Engineer: This site mixes exposed hydrophobic side chains with hydroxyls and charges, so a binder has to cover the greasy parts without stranding a polar group. The target is hypoxanthine phosphoribosyltransferase from a Dehalococcoidia bacterium, and we start from a 63-residue minibinder.

Target sequence: MQLGGVLISESQIADAVGKLADRVSRDYDLSKVVLVGAMDGAVCFLSDLMRAFAQPVDVTTVRMRRYDGTEGGEVTVSWLPLRDRIEGREVLIVEGIVDTGETCAVLSDRLSELGAASVDVCALLDKPSRRTHDVKASYIGFEVPDVFVVGYGMDYNGAYRSLRDVCVLEGGESELN

Starting binder: MLIITLTVEDATPEAHDRYFFAQAFGLRYSREKGVNVKVTYKYKDEDGEPQEESITFYANGLQ

The two are predicted to dock like this:
Amino acid sequence: MQLGGVLISESQIADAVGKLADRVSRDYDLSKVVLVGAMDGAVCFLSDLMRAFAQPVDVTTVRMRRYDGTEGGEVTVSWLPLRDRIEGREVLIVEGIVDTGETCAVLSDRLSELGAASVDVCALLDKPSRRTHDVKASYIGFEVPDVFVVGYGMDYNGAYRSLRDVCVLEGGESELN
Amino acid sequence: MLIITLTVEDATPEAHDRYFFAQAFGLRYSREKGVNVKVTYKYKDEDGEPQEESITFYANGLQ
Repeated sequence: MQLGGVLISESQIADAVGKLADRVSRDYDLSKVVLVGAMDGAVCFLSDLMRAFAQPVDVTTVRMRRYDGTEGGEVTVSWLPLRDRIEGREVLIVEGIVDTGETCAVLSDRLSELGAASVDVCALLDKPSRRTHDVKASYIGFEVPDVFVVGYGMDYNGAYRSLRDVCVLEGGESELN
Repeated sequence: MLIITLTVEDATPEAHDRYFFAQAFGLRYSREKGVNVKVTYKYKDEDGEPQEESITFYANGLQ
């Protein structure tokens, strides 16, 4: 695997983050919203998105892992917020990328069990070519082709996470983000 | 390299959120100052066993 070209530049990302924050602000009473970041992949997007609102918005995090690290393994939750952070709230799951939708589906179920009043997804990237689960994701920054992406919080074995751009990672492996 | 270490007595959901805020600071500092930043999180799991994890933000984006 080797680093390829820029798919989405830093400036394009900043513009999209601002527009996404504006849309959320128009659609929601922000005092009722909680942003739930899907860590660690969402670290950059969550950090920038939360700062793009003109008023405070509550932020919390979840962590997911796939059993044994394979695509075929079940997605499990490593940590979740307490019920009192979620109950009665308008939940917006913040993802760096949505591809199969499995992570979003699992989180949506778990957050609904904690009493969320609503659950939707805000993702910087959407890769619908890989979709296997039906998800409600009303806030999408960019639709991307079926390529392996890194940067802006998305890593390959710990590498490239700090890139300011979203870049294509090229090579002989067919493994997914 | 700047090293930021968060050590908590209890692995509460609030502690996990604080780890995110440390990551967000480290990321921003790395971008603004051109310095590599390692953010380390030390906590005890539900069995009381010590756990340690880290994330590193590289100024050039590469490892």

How do they meet?

Analyst: The structures and binding effects here all come from computation, and none is measured. The binder's first helix lies across the target's helical residues Val43 to Met50 and its strand residues Val59 to Thr61. The binder's third strand and following loop approach the target's loop from Arg161 to Arg164. This design is our first baseline.

Engineer: What does R31N+Y58H do to the binder?

Analyst: Predicted affinity decreases. In the binder's helix, Asn31 gives up the arginine's salt bridge to target Asp48 and hydrogen-bonds to the backbone of target Ser162. His58 keeps the tyrosine's backbone bond to that serine, so the lost charge pair is the likelier cause.

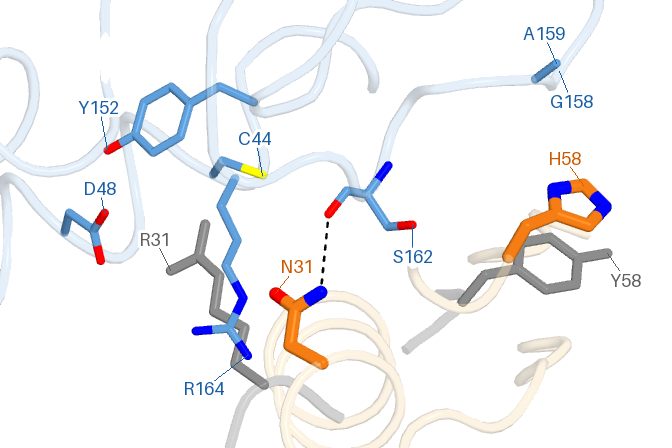
R31N+Y58H near target Asp48, Ser162 and Arg164, with old side chains gray, new ones orange and target residues blue. The close-ups each come from a single predicted structure, whose polar contacts are dashed; only those that persist from model to model count as bonds in the text.

Engineer: And Y41I+L62E?

Analyst: Predicted binding is greatly reduced. Tyr41, on the binder's second strand, rests against target Trp79, and isoleucine loses that contact. In the binder's tail, Leu62 grazes target Leu3, Tyr160 and Leu163, largely nonpolar company in which glutamate finds no lasting partner. Either loss could matter.

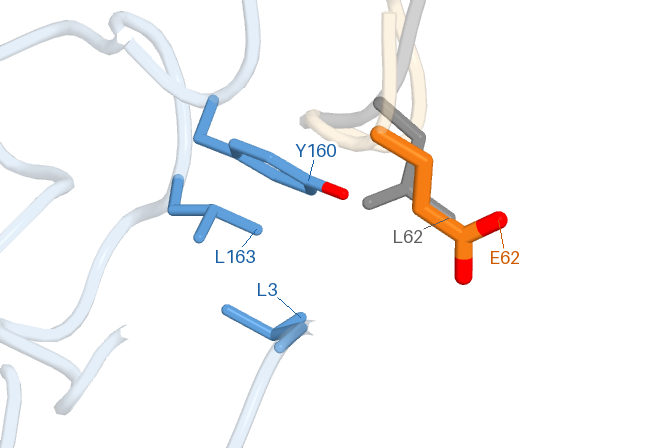
L62E with target Leu3, Tyr160 and Leu163.

Engineer: How does R31M+F57L compare?

Analyst: It is expected to be a weaker binder. Met31 still lies against target Arg164 but cannot pair with Asp48. On the binder's third strand, the smaller Leu57 loses the phenylalanine's contact with target Val43.

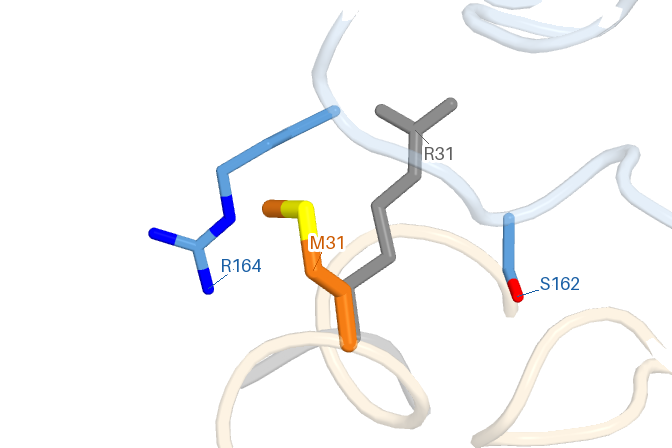
R31M near target Ser162 and Arg164, with the old binder laid onto the new pose.

Engineer: What about Y19D+R31Q?

Analyst: Predicted affinity decreases sharply. Tyr19, in the binder's helix, only skims the target. Aspartate there pairs with target Arg63 but also sits near the negative Asp40, which may offset the gain. Binder Gln31 meanwhile forfeits the salt bridge to target Asp48.

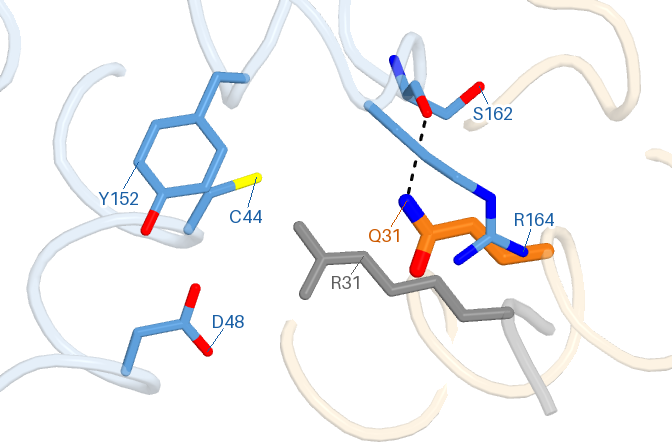
R31Q with target Asp48, Ser162 and Arg164.

Engineer: What happens with F20H+F57S?

Analyst: Predicted binding is heavily reduced. Binder Phe20 fills a mostly hydrophobic patch that includes target Met39, Val43, Leu46 and Met50. The more polar histidine hydrogen-bonds to target Thr61 but abandons much of that patch, and binder Ser57 loses target Val43 too. Less buried nonpolar surface probably explains it.

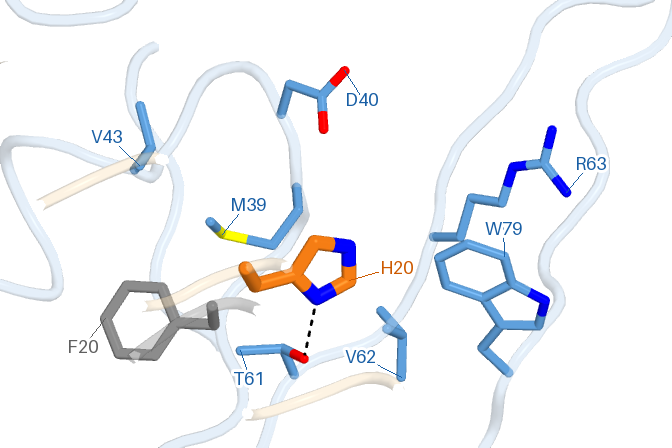
F20H among target Met39, Val43, Thr61 and Trp79.

Engineer: And the candidate F20R+G61W?

Analyst: It is expected to be a far weaker binder, and it has no reliable modelled placement from which to read contacts. Arginine would bring a charge into the hydrophobic patch, while tryptophan might crowd the binder's tail near target Leu163.

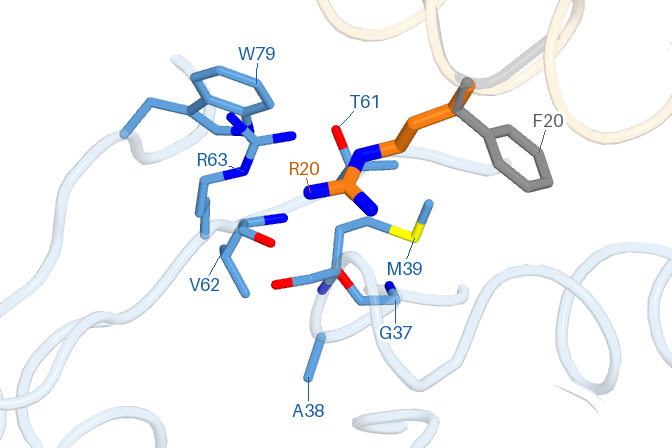
F20R near target Met39, Thr61 and Trp79, with the variant laid onto the baseline pose.

Engineer: How does H16Q+G61K fare?

Analyst: Predicted affinity decreases steeply, and the contacts do little to explain why. In the binder's helix, Gln16 meets target Trp79 as the histidine does, and Lys61 just brushes target Leu163. Losing a ring at 16 or glycine's backbone freedom at 61 might be responsible.

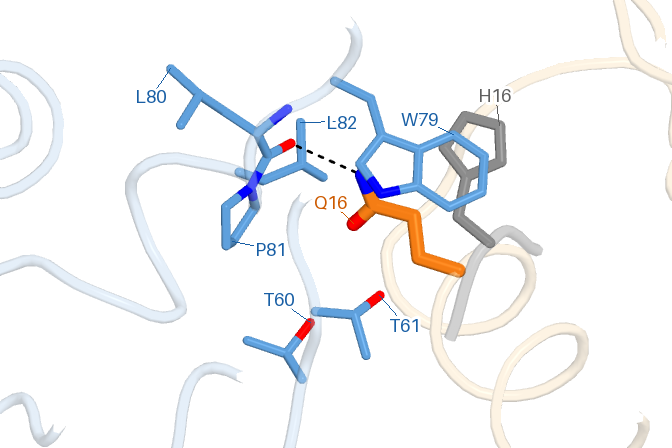
H16Q beside target Thr61 and Trp79.

Engineer: What comes of D17Y+Y58K?

Analyst: Predicted binding is greatly reduced, with no trustworthy arrangement of the complex. In the baseline, binder Asp17 hydrogen-bonds to target Thr60 and Thr61 and pairs with Arg85. A bulky, neutral tyrosine is unlikely to reproduce that network, though binder Lys58 may also contribute.

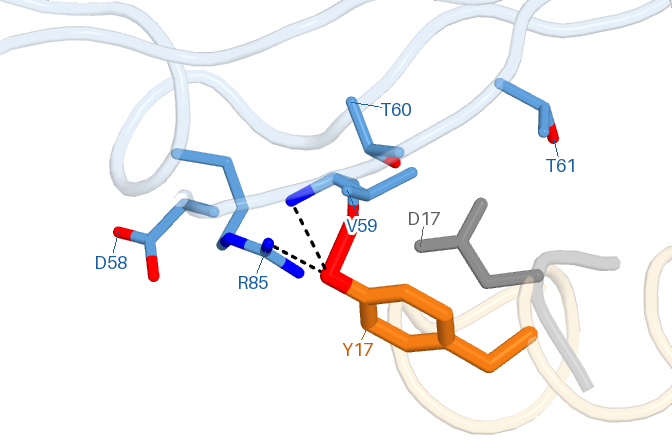
D17Y with target Thr60, Thr61 and Arg85.

Engineer: What about H16F+L27Y?

Analyst: Predicted affinity increases, and this candidate becomes the baseline. Where histidine meets only target Trp79, Phe16 also reaches Met39, Thr61, Val62 and Arg63. Further along the binder's helix, Tyr27 keeps the leucine's contact with target Cys44, extends to Ser47 and hydrogen-bonds to Asp48. Both rings seem to cover more surface, one with a polar partner for its hydroxyl, and the credit can't be divided.

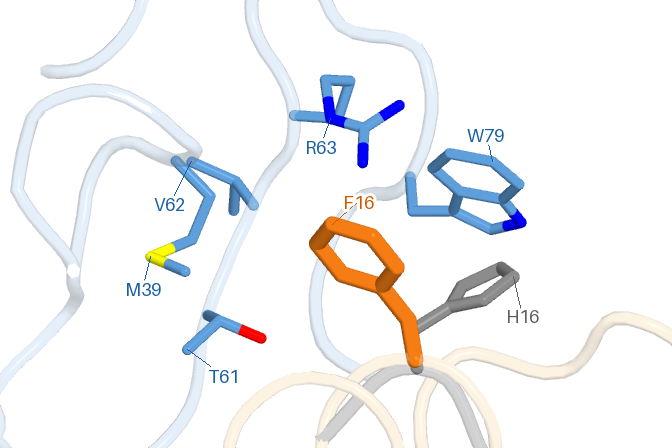
H16F among target Met39, Thr61, Val62, Arg63 and Trp79.

Engineer: From there, what does D17N+F20Y do?

Analyst: It is expected to be a weaker binder. Binder Asn17 keeps the hydrogen bonds to the target's threonines but lacks the charge to pair with Arg85. Binder Tyr20 bonds to the backbone at target Val43 and Ser47 but loses Met50. The new bonds apparently don't repay those losses.

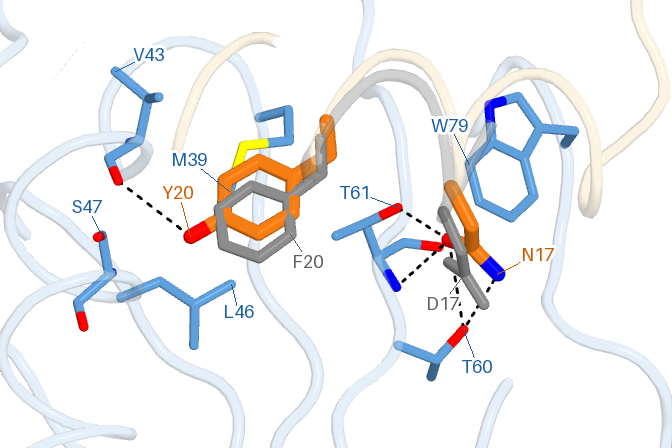
D17N+F20Y with target Val43, Leu46, Ser47, Thr60 and Thr61.

Engineer: And F16W+D17A?

Analyst: Predicted affinity decreases sharply. Alanine removes the polar network at binder position 17, and Trp16, despite its size, retains only target Arg63 and Trp79. The binder shifts, with its Phe20 leaving target Val43 and Leu46. This suggests that the baseline pair helps position the helix.

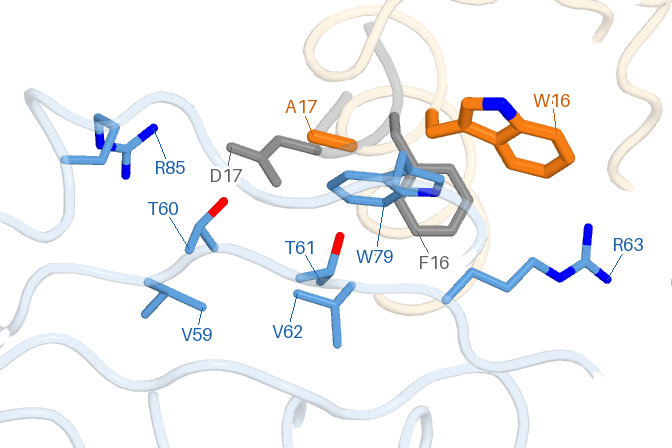
F16W+D17A near target Thr60, Thr61, Arg63, Trp79 and Arg85.

Engineer: How does F16L+I55Q compare?

Analyst: Predicted binding is essentially unchanged, so the baseline stays. Binder Leu16 keeps the phenylalanine's contacts apart from target Met39. On the binder's third strand, Gln55 lies against target Arg161 as isoleucine does and adds a hydrogen bond. Position 16 may not need a ring, or the effects may cancel.

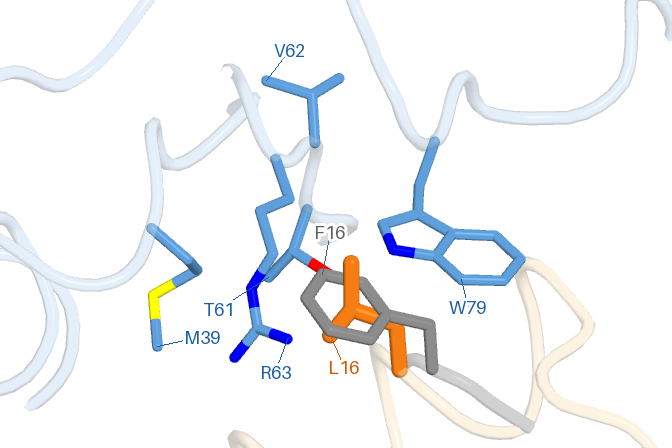
F16L with target Met39, Thr61, Val62, Arg63 and Trp79.

Engineer: What happens with T40I+I55M?

Analyst: Predicted binding is improved, and both mutations join the baseline. The longer, flexible Met55 keeps target Arg161 and also reaches Asp40 and Val43, a plausible source of the gain. Binder position 40 has no lasting target contact before or after, though isoleucine might help by steadying the second strand.

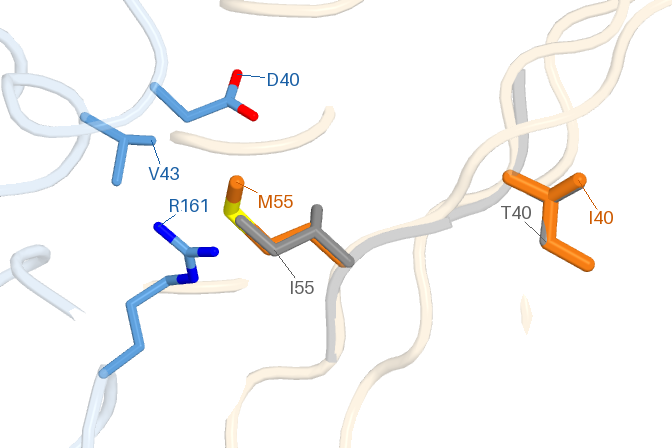
T40I+I55M with target Asp40, Val43 and Arg161.

Engineer: And Q23E+A24L?

Analyst: This is expected to be a much weaker binder. Binder Glu23 trades glutamine's contact with target Val43 for a salt bridge to Arg63, close to the like-charged Asp40. Leu24 presses against target Val43, Leu46 and Ser47 where alanine makes little contact. Binder Phe16 loses much of its footing, so the added bulk may be displacing the helix.

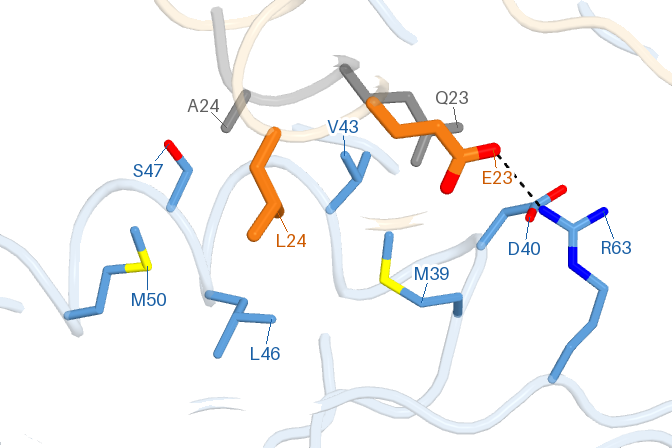
Q23E+A24L near target Asp40, Val43, Leu46, Ser47 and Arg63.

Engineer: What does P13A+A59E give?

Analyst: Predicted affinity stays about level, and neither mutation is kept. At the start of the binder's helix, Ala13 retains target Trp79 but loses the proline's contacts with Leu80 and Leu82. Binder Glu59 gains a backbone hydrogen bond to target Arg164. These changes may be minor or may balance.

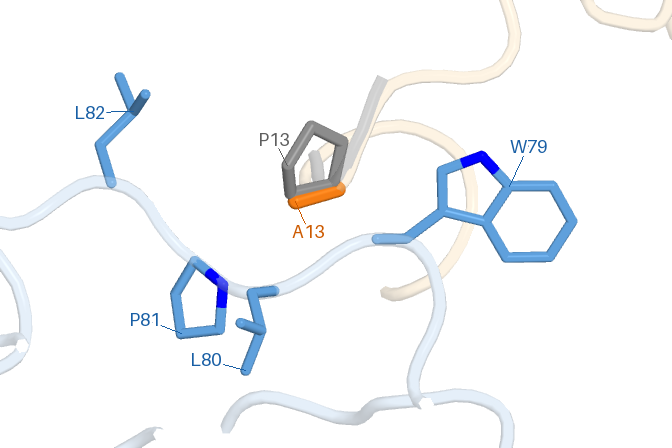
P13A with target Trp79, Leu80 and Leu82.

Engineer: What about R31N+Q63E?

Analyst: Predicted binding is reduced. In this baseline, binder Arg31 pairs with target Glu10, despite the nearby positive Arg164. Asparagine loses that salt bridge and gains a backbone bond to Arg164, while the binder's terminal Glu63 finds no stable partner. The missing charge is again a suspect, although binder Phe16 also loses contacts.

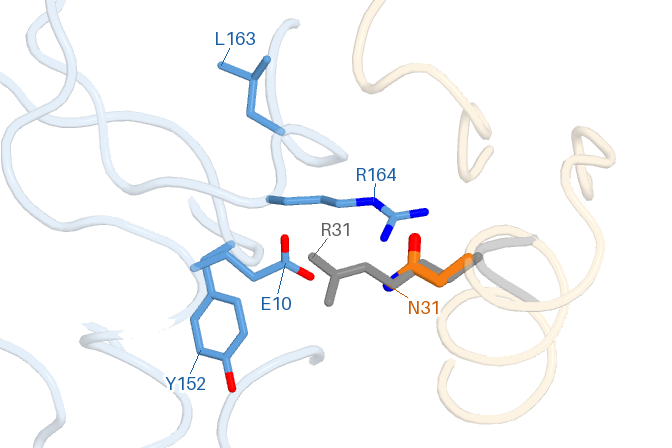
R31N with target Glu10 and Arg164.

Engineer: How does F21E+L62Y fare?

Analyst: Predicted affinity decreases drastically, and the binder's position becomes too uncertain to interpret. In the baseline, its Phe21 covers target Met50 and Val59, and its Leu62 meets target Leu163. Glutamate would suit that first nonpolar surface poorly, but the larger tyrosine can't be cleared.

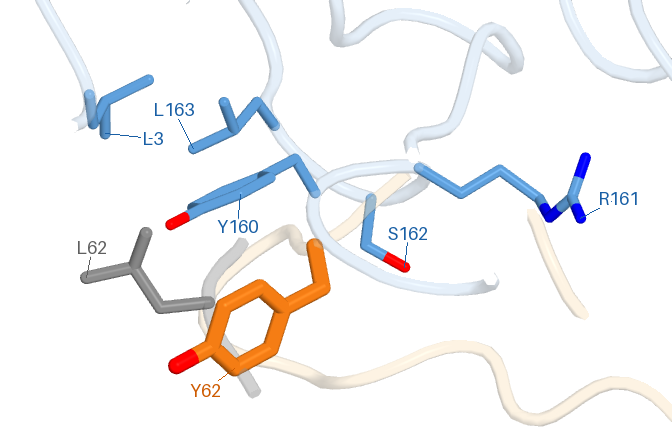
L62Y near target Leu3, Tyr160 and Leu163, with the variant laid onto the baseline pose.

Engineer: And Y19W+R28E?

Analyst: It is expected to be a weaker binder. Glu28, in the binder's helix, turns a repulsion with target Arg51 into a salt bridge, and Trp19 stays peripheral like the tyrosine. Those contacts don't explain the decline, but lost packing at binder Phe16, Phe21 and Met55 might.

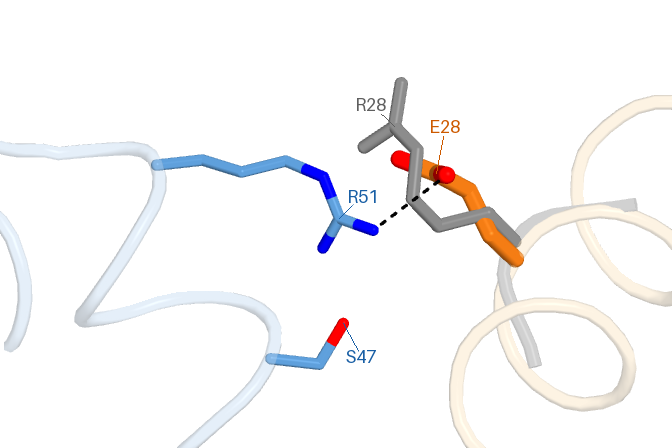
R28E with target Ser47 and Arg51.

Engineer: What does Y19N+F20Y do?

Analyst: Predicted binding is greatly reduced, and no dependable structure of the complex emerges. Tyr20 would put a hydroxyl into the hydrophobic patch, but the candidate pairing it with D17N keeps a plausible pose. Binder Asn19 may therefore contribute, perhaps because asparagine is a poor helix former.

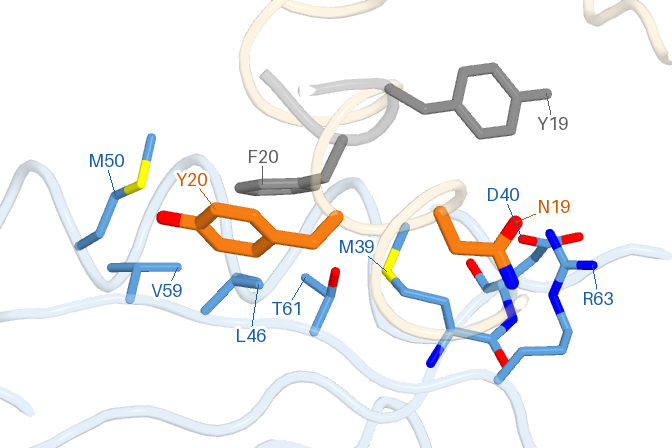
Y19N+F20Y near target Met39, Leu46, Met50 and Arg63, with the variant laid onto the baseline pose.

Engineer: Which design comes out best overall?

Analyst: The one carrying H16F+L27Y+T40I+I55M. It is expected to be a far stronger binder than the start, and its interface is modelled with confidence.

Final binder: MLIITLTVEDATPEAFDRYFFAQAFGYRYSREKGVNVKVIYKYKDEDGEPQEESMTFYANGLQ

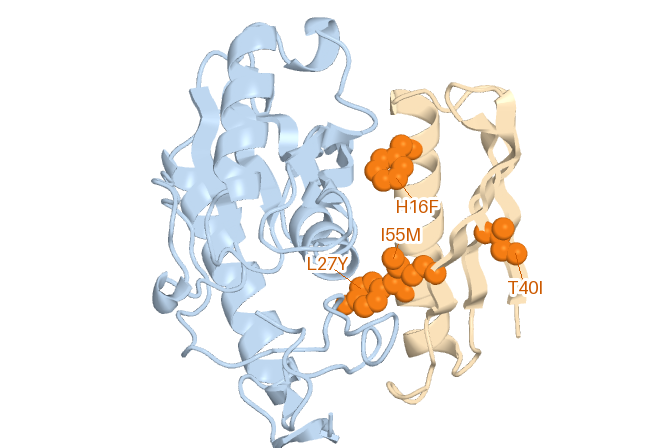
The whole final complex, with the target pale blue, the binder pale orange and side chains that differ from the start as orange spheres.

Engineer: So what does this target want from a binder?

Analyst: Mutations come in pairs here, so each preference is an inference. The predictions favor a hydrophobic helix face: Phe20 in the target's patch from Met39 to Met50, Phe21 over target Met50 and Val59, and phenylalanine or perhaps leucine at 16 beside target Trp79. Methionine at binder position 55 extends that coverage to target Val43 and Arg161.

They also favor well-placed polar groups on the binder: Asp17 for target Thr60, Thr61 and Arg85, Tyr27 for target Asp48, and Arg31 for a nearby target carboxylate.

They argue against polar or charged residues at binder positions 20 and 21, removing the charge at 17 or 31, and replacing Gly61 with something large. Added bulk at 24 and acids at 19 or 23, near target Asp40, also look unfavorable, and a new salt bridge is not worth pursuing at the expense of the surrounding packing.